# Fitting a nanobody to the UPF0250 protein HMPREF0476_0986

The surface that this nanobody covers is made of several β-strands, together with neighboring loops and parts of helices. It belongs to the target, UPF0250 protein HMPREF0476_0986 from Neisseriaceae. Every complex described here is a computer model, and every outcome is a prediction, not a measurement.

Target sequence: MNPEEKQSLIEFPTNFKLKIMGAQHPDFVAEILKAIQRHAPNTTEEHVVLRPSSGGNFVGATVTVYAENQEHLDNIYRAVTSHHMVKVVF

Starting nanobody: EVQLVESGGGLVQPGRSLTLSCAASGFTIGLYSMGWYRQAPGKQRELVAAIGYGNTFYADSVKGRFTISRDNAKNSIYLQMNSLRPEDTALYYCAADSLFADNDEEYWGQGTQVTVSS

A model of the two together, with the target as the first chain:
């Protein structure tokens, strides 16, 4: 399901959980937070839950963001998915 | 009542294929990040594949061999497992995690056994 198909299901505003898989790098959390903060500036480290990935080649992060509407969520999603340290957002 | 019911497991020879199914009831899977996990004896449970908002994820050990898919009309997800290896032997679980922190709902199935052996 692509983001446009999901519009009919989401009620805004909402606290949405972005599930991010990315590079095993010490700056990963800081970098994804910077990308998110361009659109959702109140997002901090306390909204981040790290999870170990199977195989150990990725770091998993669930970041809760406050999304005001579909366009806002899409902008956050694009900012994270386009980041060079991010492998996938699901 | 909420349920996730896996099916399709079994005993197969190396190199063969299986399709796992997970039928959900009591909630709409489109509002959840859905995934397949597996646990082999003596090992920690690992995420194998997931499908959620916009994209899919695969563990490196299965990439290129396994495919997750979602059918919202049947409220089900599937795992196509090709080129099976003995190291894929595990109990496979379907899981759902809410896309929204407000509900913070997580559901698990009972699991279906996959055994790959000569």
């Amino acid at each position: 399901m692509n983001p446009e198909e999901k519009q009919s299901l989401i009620e805004f505003p909402t606290n949405f959980k972005l599930k991010i898989m990315g590079a095993q790098h010490p700056d990963f959390v800081a970098e994804i937070l910077k990308a998110i903060q361009r659109h959702a500036p109140n997002t901090t480290e306390e909204h981040v839950v790290l999870r170990p990935s199977s195989g150990g080649n990725f770091v998993g992060a669930t970041v809760t963001v406050y999304a005001e509407n579909q366009e806002h969520l899409d902008n956050i999603y694009r900012a994270v998915t386009s980041h060079h340290m991010v492998k996938v957002v699901f | 009542e909420v349920q996730l019911v896996e099916s399709g497991g079994g005993l197969v020879q190396p190199g063969r294929s299986l399709t796992l199914s997970c039928a959900a009831s009591g909630f709409t899977i489109g509002l959840y990040s859905m995934g397949w996990y597996r646990q082999a004896p003596g090992k920690q449970r690992e995420l194998v594949a997931a499908i959620g908002y916009g994209n899919t994820f695969y563990a490196d050990s299965v990439k290129g061999r396994f495919t997750i898919s979602r059918d919202n009309a049947k409220n089900s997800i599937y795992l196509q497992m090709n080129s099976l290896r003995p190291e894929d032997t595990a109990l496979y679980y379907c899981a759902a995690d809410s896309l929204f922190a407000d509900n913070d709902e997580e559901y698990w199935g009972q699991g279906t056994q996959v055994t790959v052996s000569s």

Residues are numbered sequentially along each chain, not by an antibody scheme. Each design is made from, and compared with, the parent sequence, meaning the best one so far. All mutations are in the binder, and they carry forward only when the design is favored.

## Design 1

What does Ala101→Pro do in CDR3?

Result: It is disfavored by the calculation. Alanine lies against target Lys17 and shares a backbone hydrogen bond with target Asn15. Proline touches both, as well as target Thr64, but has no amide hydrogen to donate. Losing that bond may outweigh the added packing and a new salt bridge from binder Glu106 to target Arg51.

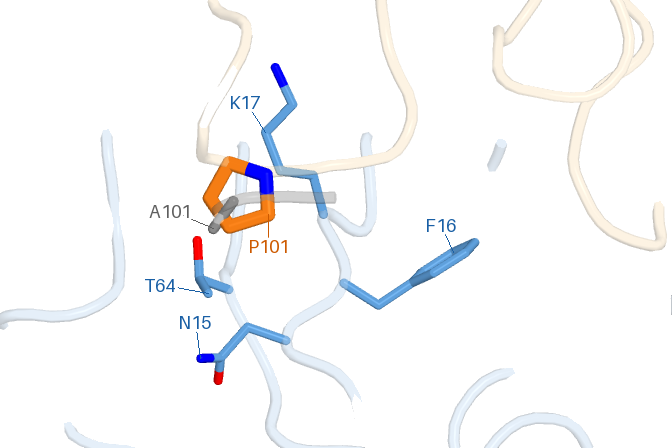
Ala101→Pro, with the old side chain in gray, the new one in orange, and target Asn15, Phe16, Lys17 and Thr64 in blue. Here and below, any dashes link polar atoms that lie close in one sampled model; the description keeps to bonds found in a majority of the models.

## Design 2

How does Asp97→Glu fare in CDR3?

Result: The calculation is indifferent, so the parent sequence stays. Either acid forms salt bridges with target Lys17 and Lys19, suggesting that these flexible lysines accommodate the extra methylene. A new backbone hydrogen bond from binder Asn103 to target Lys17 brings no evident benefit.

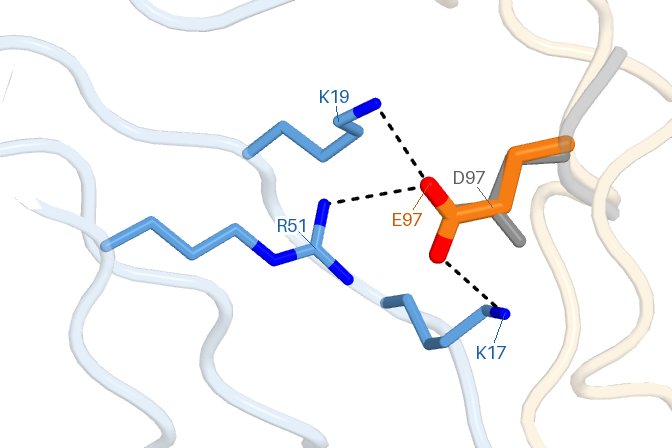
Asp97→Glu with target Lys17, Lys19 and Arg51.

## Design 3

What follows from Thr28→Asn + Asn55→Gly + Asp97→Glu + Ala101→Pro, spanning all three CDRs?

Result: The combination is favored and becomes the parent sequence. In CDR1, Asn28 grazes target Leu9, where threonine had no lasting contact. In CDR2, Gly55 gives up asparagine's packing against target Val88 and only brushes Val89 and Phe90. In CDR3, Glu97 keeps its salt bridges, while Pro101 trades the backbone hydrogen bond for contact with target Asn15, Phe16, Lys17 and Thr64. Binder Asp104 loses its salt bridge to target Lys17.

These contacts do not readily explain the gain. Alone, Glu97 is neutral and Pro101 disfavored, so the benefit may come from the other mutations or from their combination, and none can be credited individually.

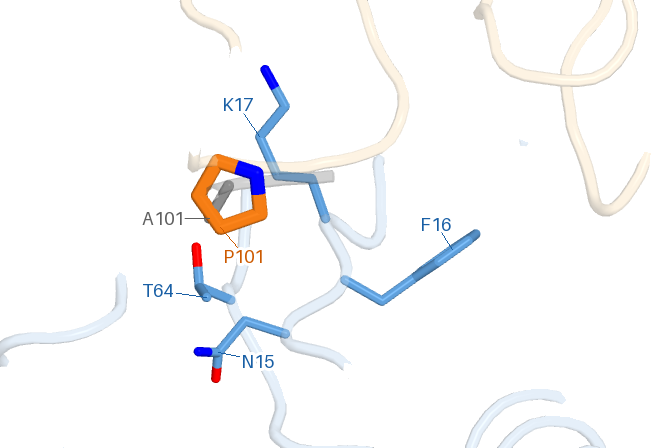
The Ala101→Pro mutation of this design, with target Asn15, Phe16, Lys17 and Thr64.

## Design 4

What is the effect of Phe100→Gln in CDR3?

Result: The calculation strongly disfavors it. The phenyl ring rests against target Ile10, Thr14 and Phe16, whereas glutamine offers just a hydrogen bond to Thr14. Neither that bond nor the restored salt bridge from binder Asp104 to target Lys17 appears to repay the lost nonpolar contact.

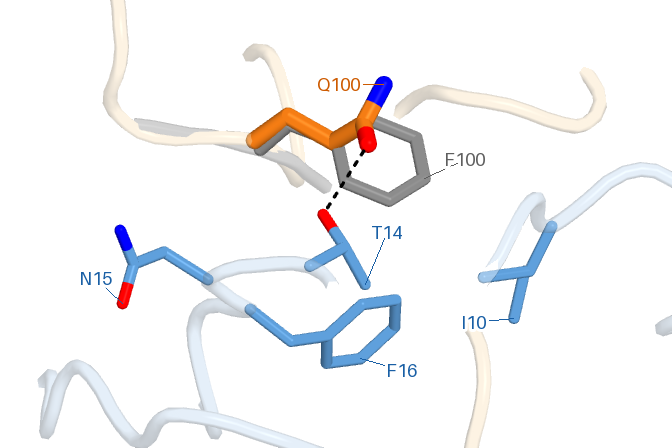
Phe100→Gln with target Ile10, Thr14, Asn15 and Phe16.

## Design 5

How does the interface respond to Thr56→Lys in CDR2?

Result: Neither version is preferred, and threonine stays. Threonine skims target Val88, and lysine skims Val88 and Phe90, as expected of a position at the rim. Elsewhere, binder Phe57 gains contact with target Phe58, while binder Pro101 loses contact with target Phe16.

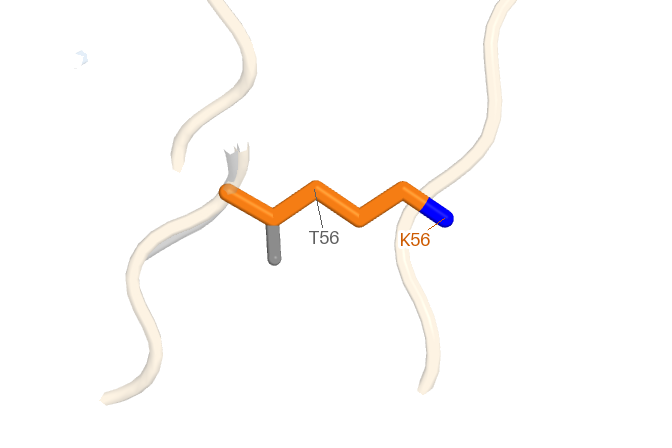
Thr56→Lys, with no target residue near enough to be drawn.

## Design 6

What happens with Thr56→Tyr at the same position?

Result: This design is disfavored. Tyrosine, like threonine, only grazes target Val88, and binder Gly54 gains a backbone hydrogen bond to target Tyr77. The contacts leave the setback unexplained.

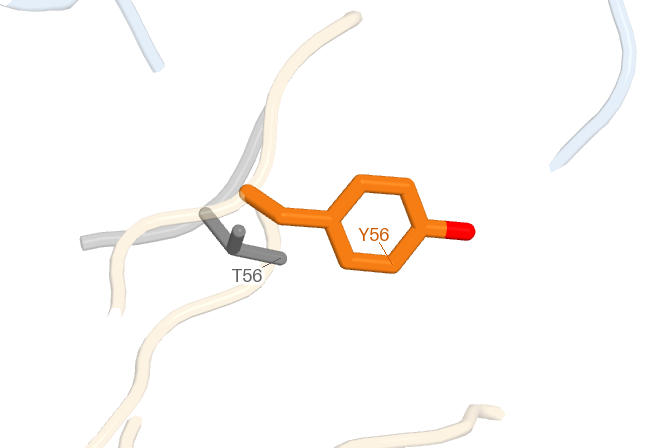
Thr56→Tyr, with no target residue in drawing range.

## Design 7

How does Phe100→Ile fare in CDR3?

Result: The calculation disfavors isoleucine. It keeps contact with target Phe16 but misses Ile10 and Thr14. Nearby, binder Glu97 and Ser98 lose their salt bridge and backbone hydrogen bond to target Lys17, and binder Pro101 leaves target Phe16, although binder Ser33 and Leu99 now meet target Lys19. The shorter, branched side chain probably fills the site less well and shifts the loop.

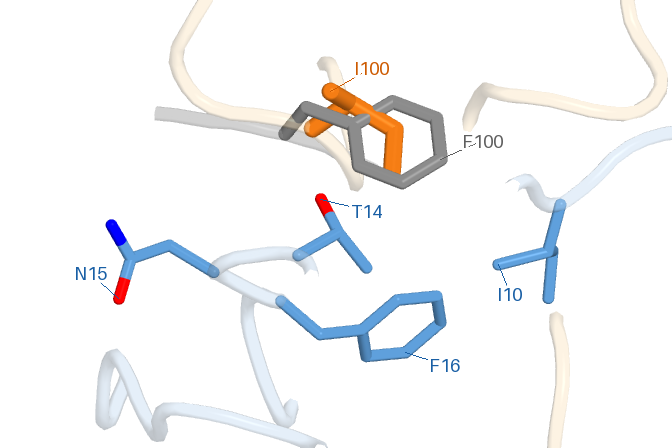
Phe100→Ile beside target Ile10, Thr14, Asn15 and Phe16.

## Design 8

What does Ser33→Thr do in CDR1?

Result: It is favored by the calculation and joins the parent sequence. Serine makes only glancing contact with target Lys19 and Phe90, while threonine settles against Phe90. Binder Phe57 also picks up target Phe58. The added methyl group plausibly closes a small gap beside the Phe90 ring while preserving the hydroxyl.

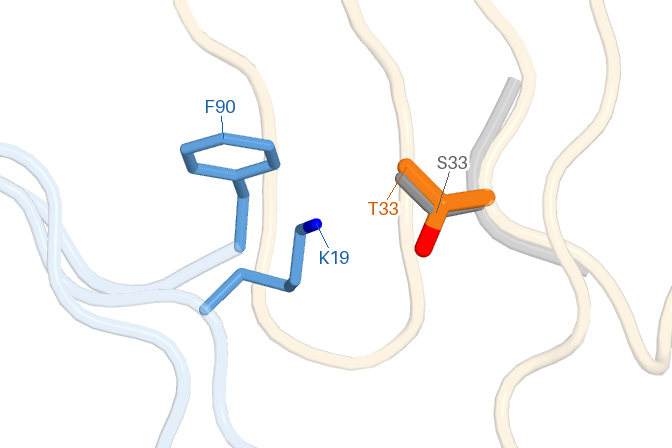
Ser33→Thr with target Lys19 and Phe90.

## Design 9

What is the effect of Gly54→Trp in CDR2?

Result: The calculation favors tryptophan, which is carried forward. Glycine, lacking a side chain, scarcely reaches target Tyr77, Val89 and Phe90. The indole lies against target Phe16, Leu18, Leu73, Tyr77 and Val89, a hydrophobic patch where strands meet a helix. Burying this patch is the likely source of the gain.

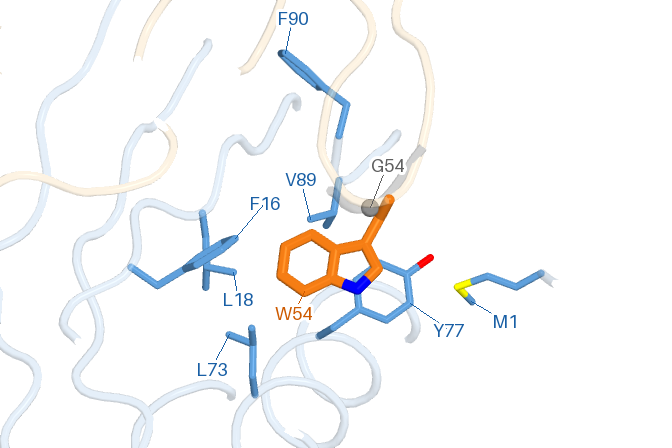
Gly54→Trp with target residues including Phe16, Leu18, Leu73, Tyr77 and Val89.

## Design 10

What follows from Phe100→Arg in CDR3?

Result: Arginine is heavily disfavored. In this parent sequence, the phenyl ring sits against target Ile10 and Phe16. Arginine abandons both and merely brushes target Asn15 and Lys17. Its charged tip seems ill suited to a nonpolar site next to a lysine.

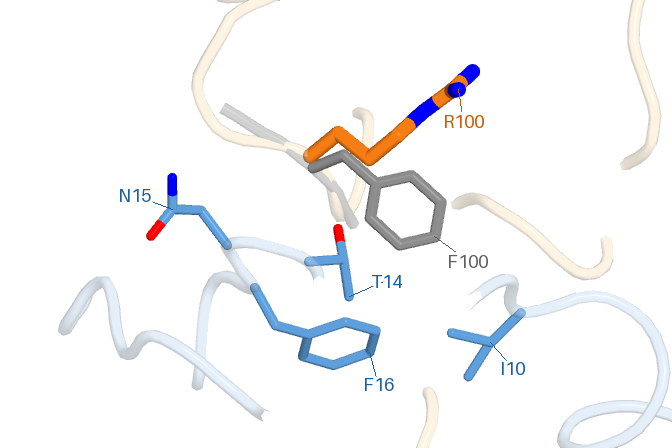
Phe100→Arg with target Ile10, Thr14, Asn15 and Phe16.

## Design 11

How does Phe100→Leu compare with the parent sequence?

Result: It is disfavored by a wide margin. Leucine retains target Phe16 but loses Ile10, and binder Glu97 loses both its packing and its salt bridge with target Lys17. As with isoleucine, hydrophobicity appears insufficient without the ring's reach and flat shape.

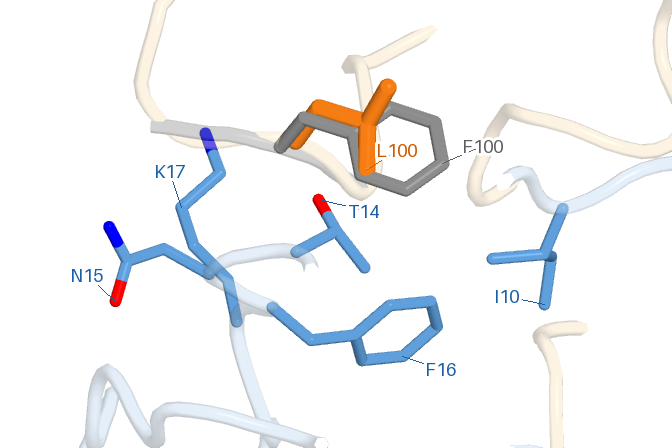
Phe100→Leu with target Ile10, Thr14, Asn15, Phe16 and Lys17.

## Design 12

What does Trp54→Val do in CDR2?

Result: The calculation disfavors it. Of the target patch that tryptophan covers, valine holds only Tyr77, and binder Phe57 also loses target Val88. Valine is probably too short to span from the helix to the strands.

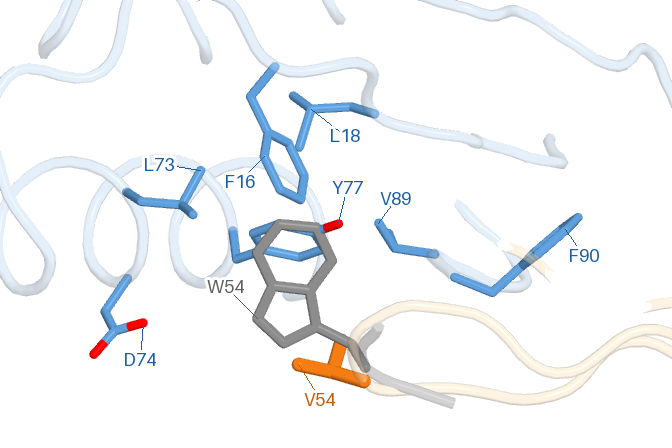
Trp54→Val with target residues including Phe16, Leu18, Leu73, Tyr77 and Val89.

## Design 13

What happens with Ala50→Leu + Tyr53→Gln + Leu99→Gln + Asn103→Leu, across CDR2 and CDR3?

Result: The set is strongly disfavored. Leu50 touches target Phe90, as alanine does. Tyr53 lies against target Ile10 and Phe16 and hydrogen-bonds to Gln70, but Gln53 meets only target Lys6. Gln99 preserves leucine's contact with target Phe16 and backbone pairing with Lys17, and adds a hydrogen bond to that backbone. Leu103 loses asparagine's faint contact with target Lys17.

Polar contacts also rearrange. Target Lys17 loses binder Glu97 and Ser98 and pairs with binder Glu105. The Ser98 backbone turns to target Lys19, and binder Trp54 hydrogen-bonds to target Asp74. Removing the Tyr53 ring is a plausible cause of the decline, but the simultaneous mutations prevent assigning it.

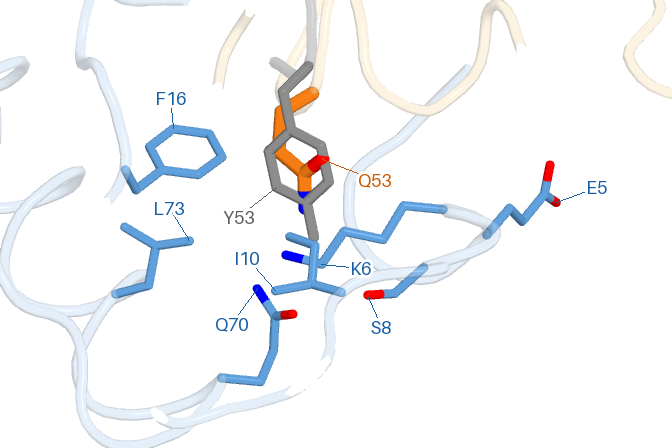
The Tyr53→Gln mutation of this design, with target residues including Lys6, Ile10, Phe16 and Gln70.

## Design 14

How does Tyr53→Arg fare in CDR2?

Result: It is disfavored by the calculation. Arginine keeps the contact with target Phe16 and the hydrogen bond to Gln70, but exchanges Ile10 for Leu73. Elsewhere, binder Asn72 meets target Met1, and binder Arg70 comes close to the like-charged target Lys6. That repulsion and the lost aromatic packing may both contribute.

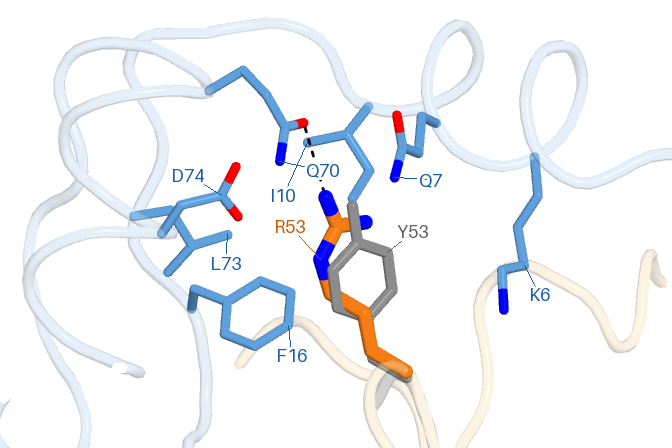
Tyr53→Arg with target residues including Lys6, Ile10, Phe16, Gln70 and Leu73.

## Design 15

What is the effect of Trp54→Leu in CDR2?

Result: The two come out about level, and tryptophan stays. Leucine keeps target Phe16 and Tyr77 and adds Phe90, while giving up Leu18, Leu73 and Val89. Binder Phe100 also loses target Phe16. Leucine reaches farther than valine, apparently enough to bridge helix and strand without an aromatic ring.

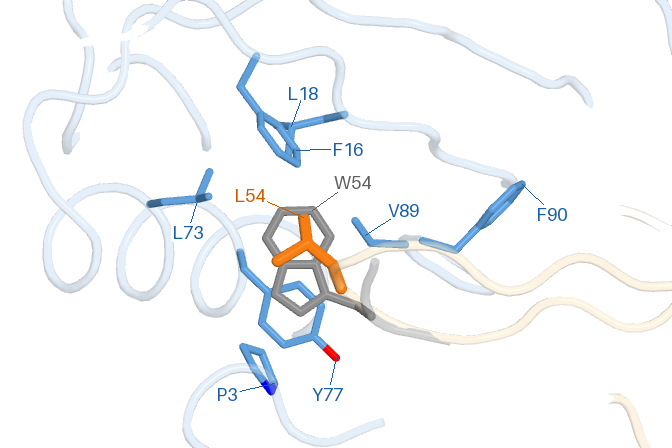
Trp54→Leu with target residues including Phe16, Leu18, Leu73, Tyr77 and Phe90.

## Design 16

What does Phe100→Met do in CDR3?

Result: The calculation sharply disfavors methionine. It keeps target Ile10 but loses Phe16, the reverse of leucine at this position. A slender, flexible chain seems unable to replace the broad, rigid ring.

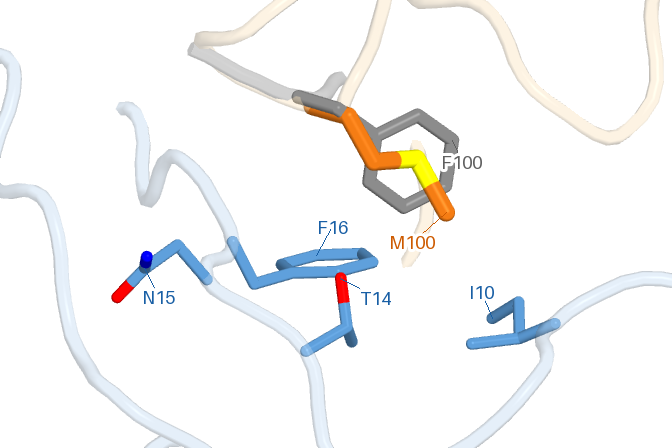
Phe100→Met beside target Ile10, Thr14, Asn15 and Phe16.

## Design 17

How does the interface respond to Gly55→Ala in CDR2?

Result: The prediction is essentially unchanged, so glycine remains. Glycine lightly touches target Val89 and Phe90, and alanine rests more fully on Phe90. There seems to be room for a methyl group, but little to gain from it.

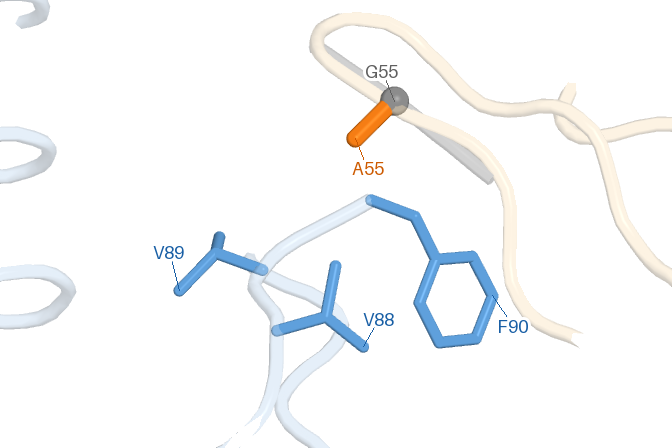
Gly55→Ala with target Val88, Val89 and Phe90.

## Design 18

What follows from Phe57→Tyr in CDR2?

Result: The calculation shows no preference, and phenylalanine is kept. Both rings cover target Met21, Val88 and Phe90, though tyrosine loses target Phe58. The shared aromatic core probably does the work, with the hydroxyl tolerated.

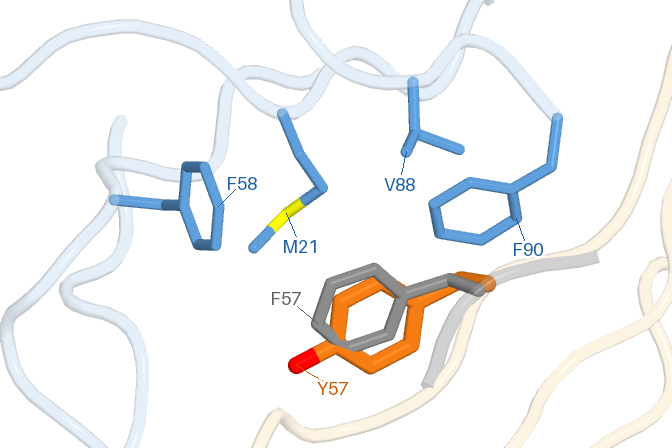
Phe57→Tyr with target Met21, Phe58, Val88 and Phe90.

## What this target wants from a binder

The best sequence is Design 9, which carries Thr28→Asn + Ser33→Thr + Gly54→Trp + Asn55→Gly + Asp97→Glu + Ala101→Pro. The calculation strongly favors it over the starting nanobody and predicts its interface with confidence.

Final nanobody: EVQLVESGGGLVQPGRSLTLSCAASGFNIGLYTMGWYRQAPGKQRELVAAIGYWGTFYADSVKGRFTISRDNAKNSIYLQMNSLRPEDTALYYCAAESLFPDNDEEYWGQGTQVTVSS

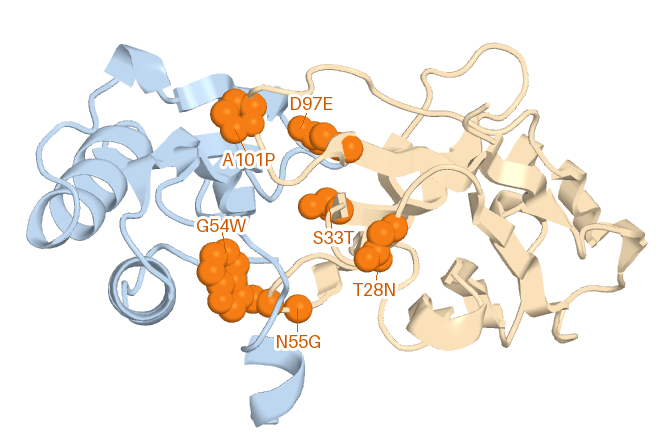
The whole final complex, with the target in pale blue, the binder in pale orange, and side chains that differ from the start as orange spheres.

The predictions favor hydrophobic coverage around target Phe16. Binder position 100 calls for phenylalanine, which is preferred to every polar, charged or aliphatic replacement tried. Position 54 suits a nonpolar side chain that reaches both target Phe16 and Tyr77, such as tryptophan or leucine. Tyrosine at 53 combines ring packing with a hydrogen bond to target Gln70. Around target Phe90, the models favor threonine at binder position 33 and accept phenylalanine or tyrosine at 57.

The favored models also keep an acid at binder position 97 facing target Lys17 and Lys19, and backbone hydrogen bonds from binder Ser98 and Leu99 to that Lys17. The binder tolerates alanine at 55 and lysine at 56, while proline at 101 is disfavored alone and appears in a favored design only with other mutations.

By these predictions, the changes to avoid in the binder are replacing Phe100, shrinking position 54 to valine or glycine, and placing arginine at 53 or tyrosine at 56.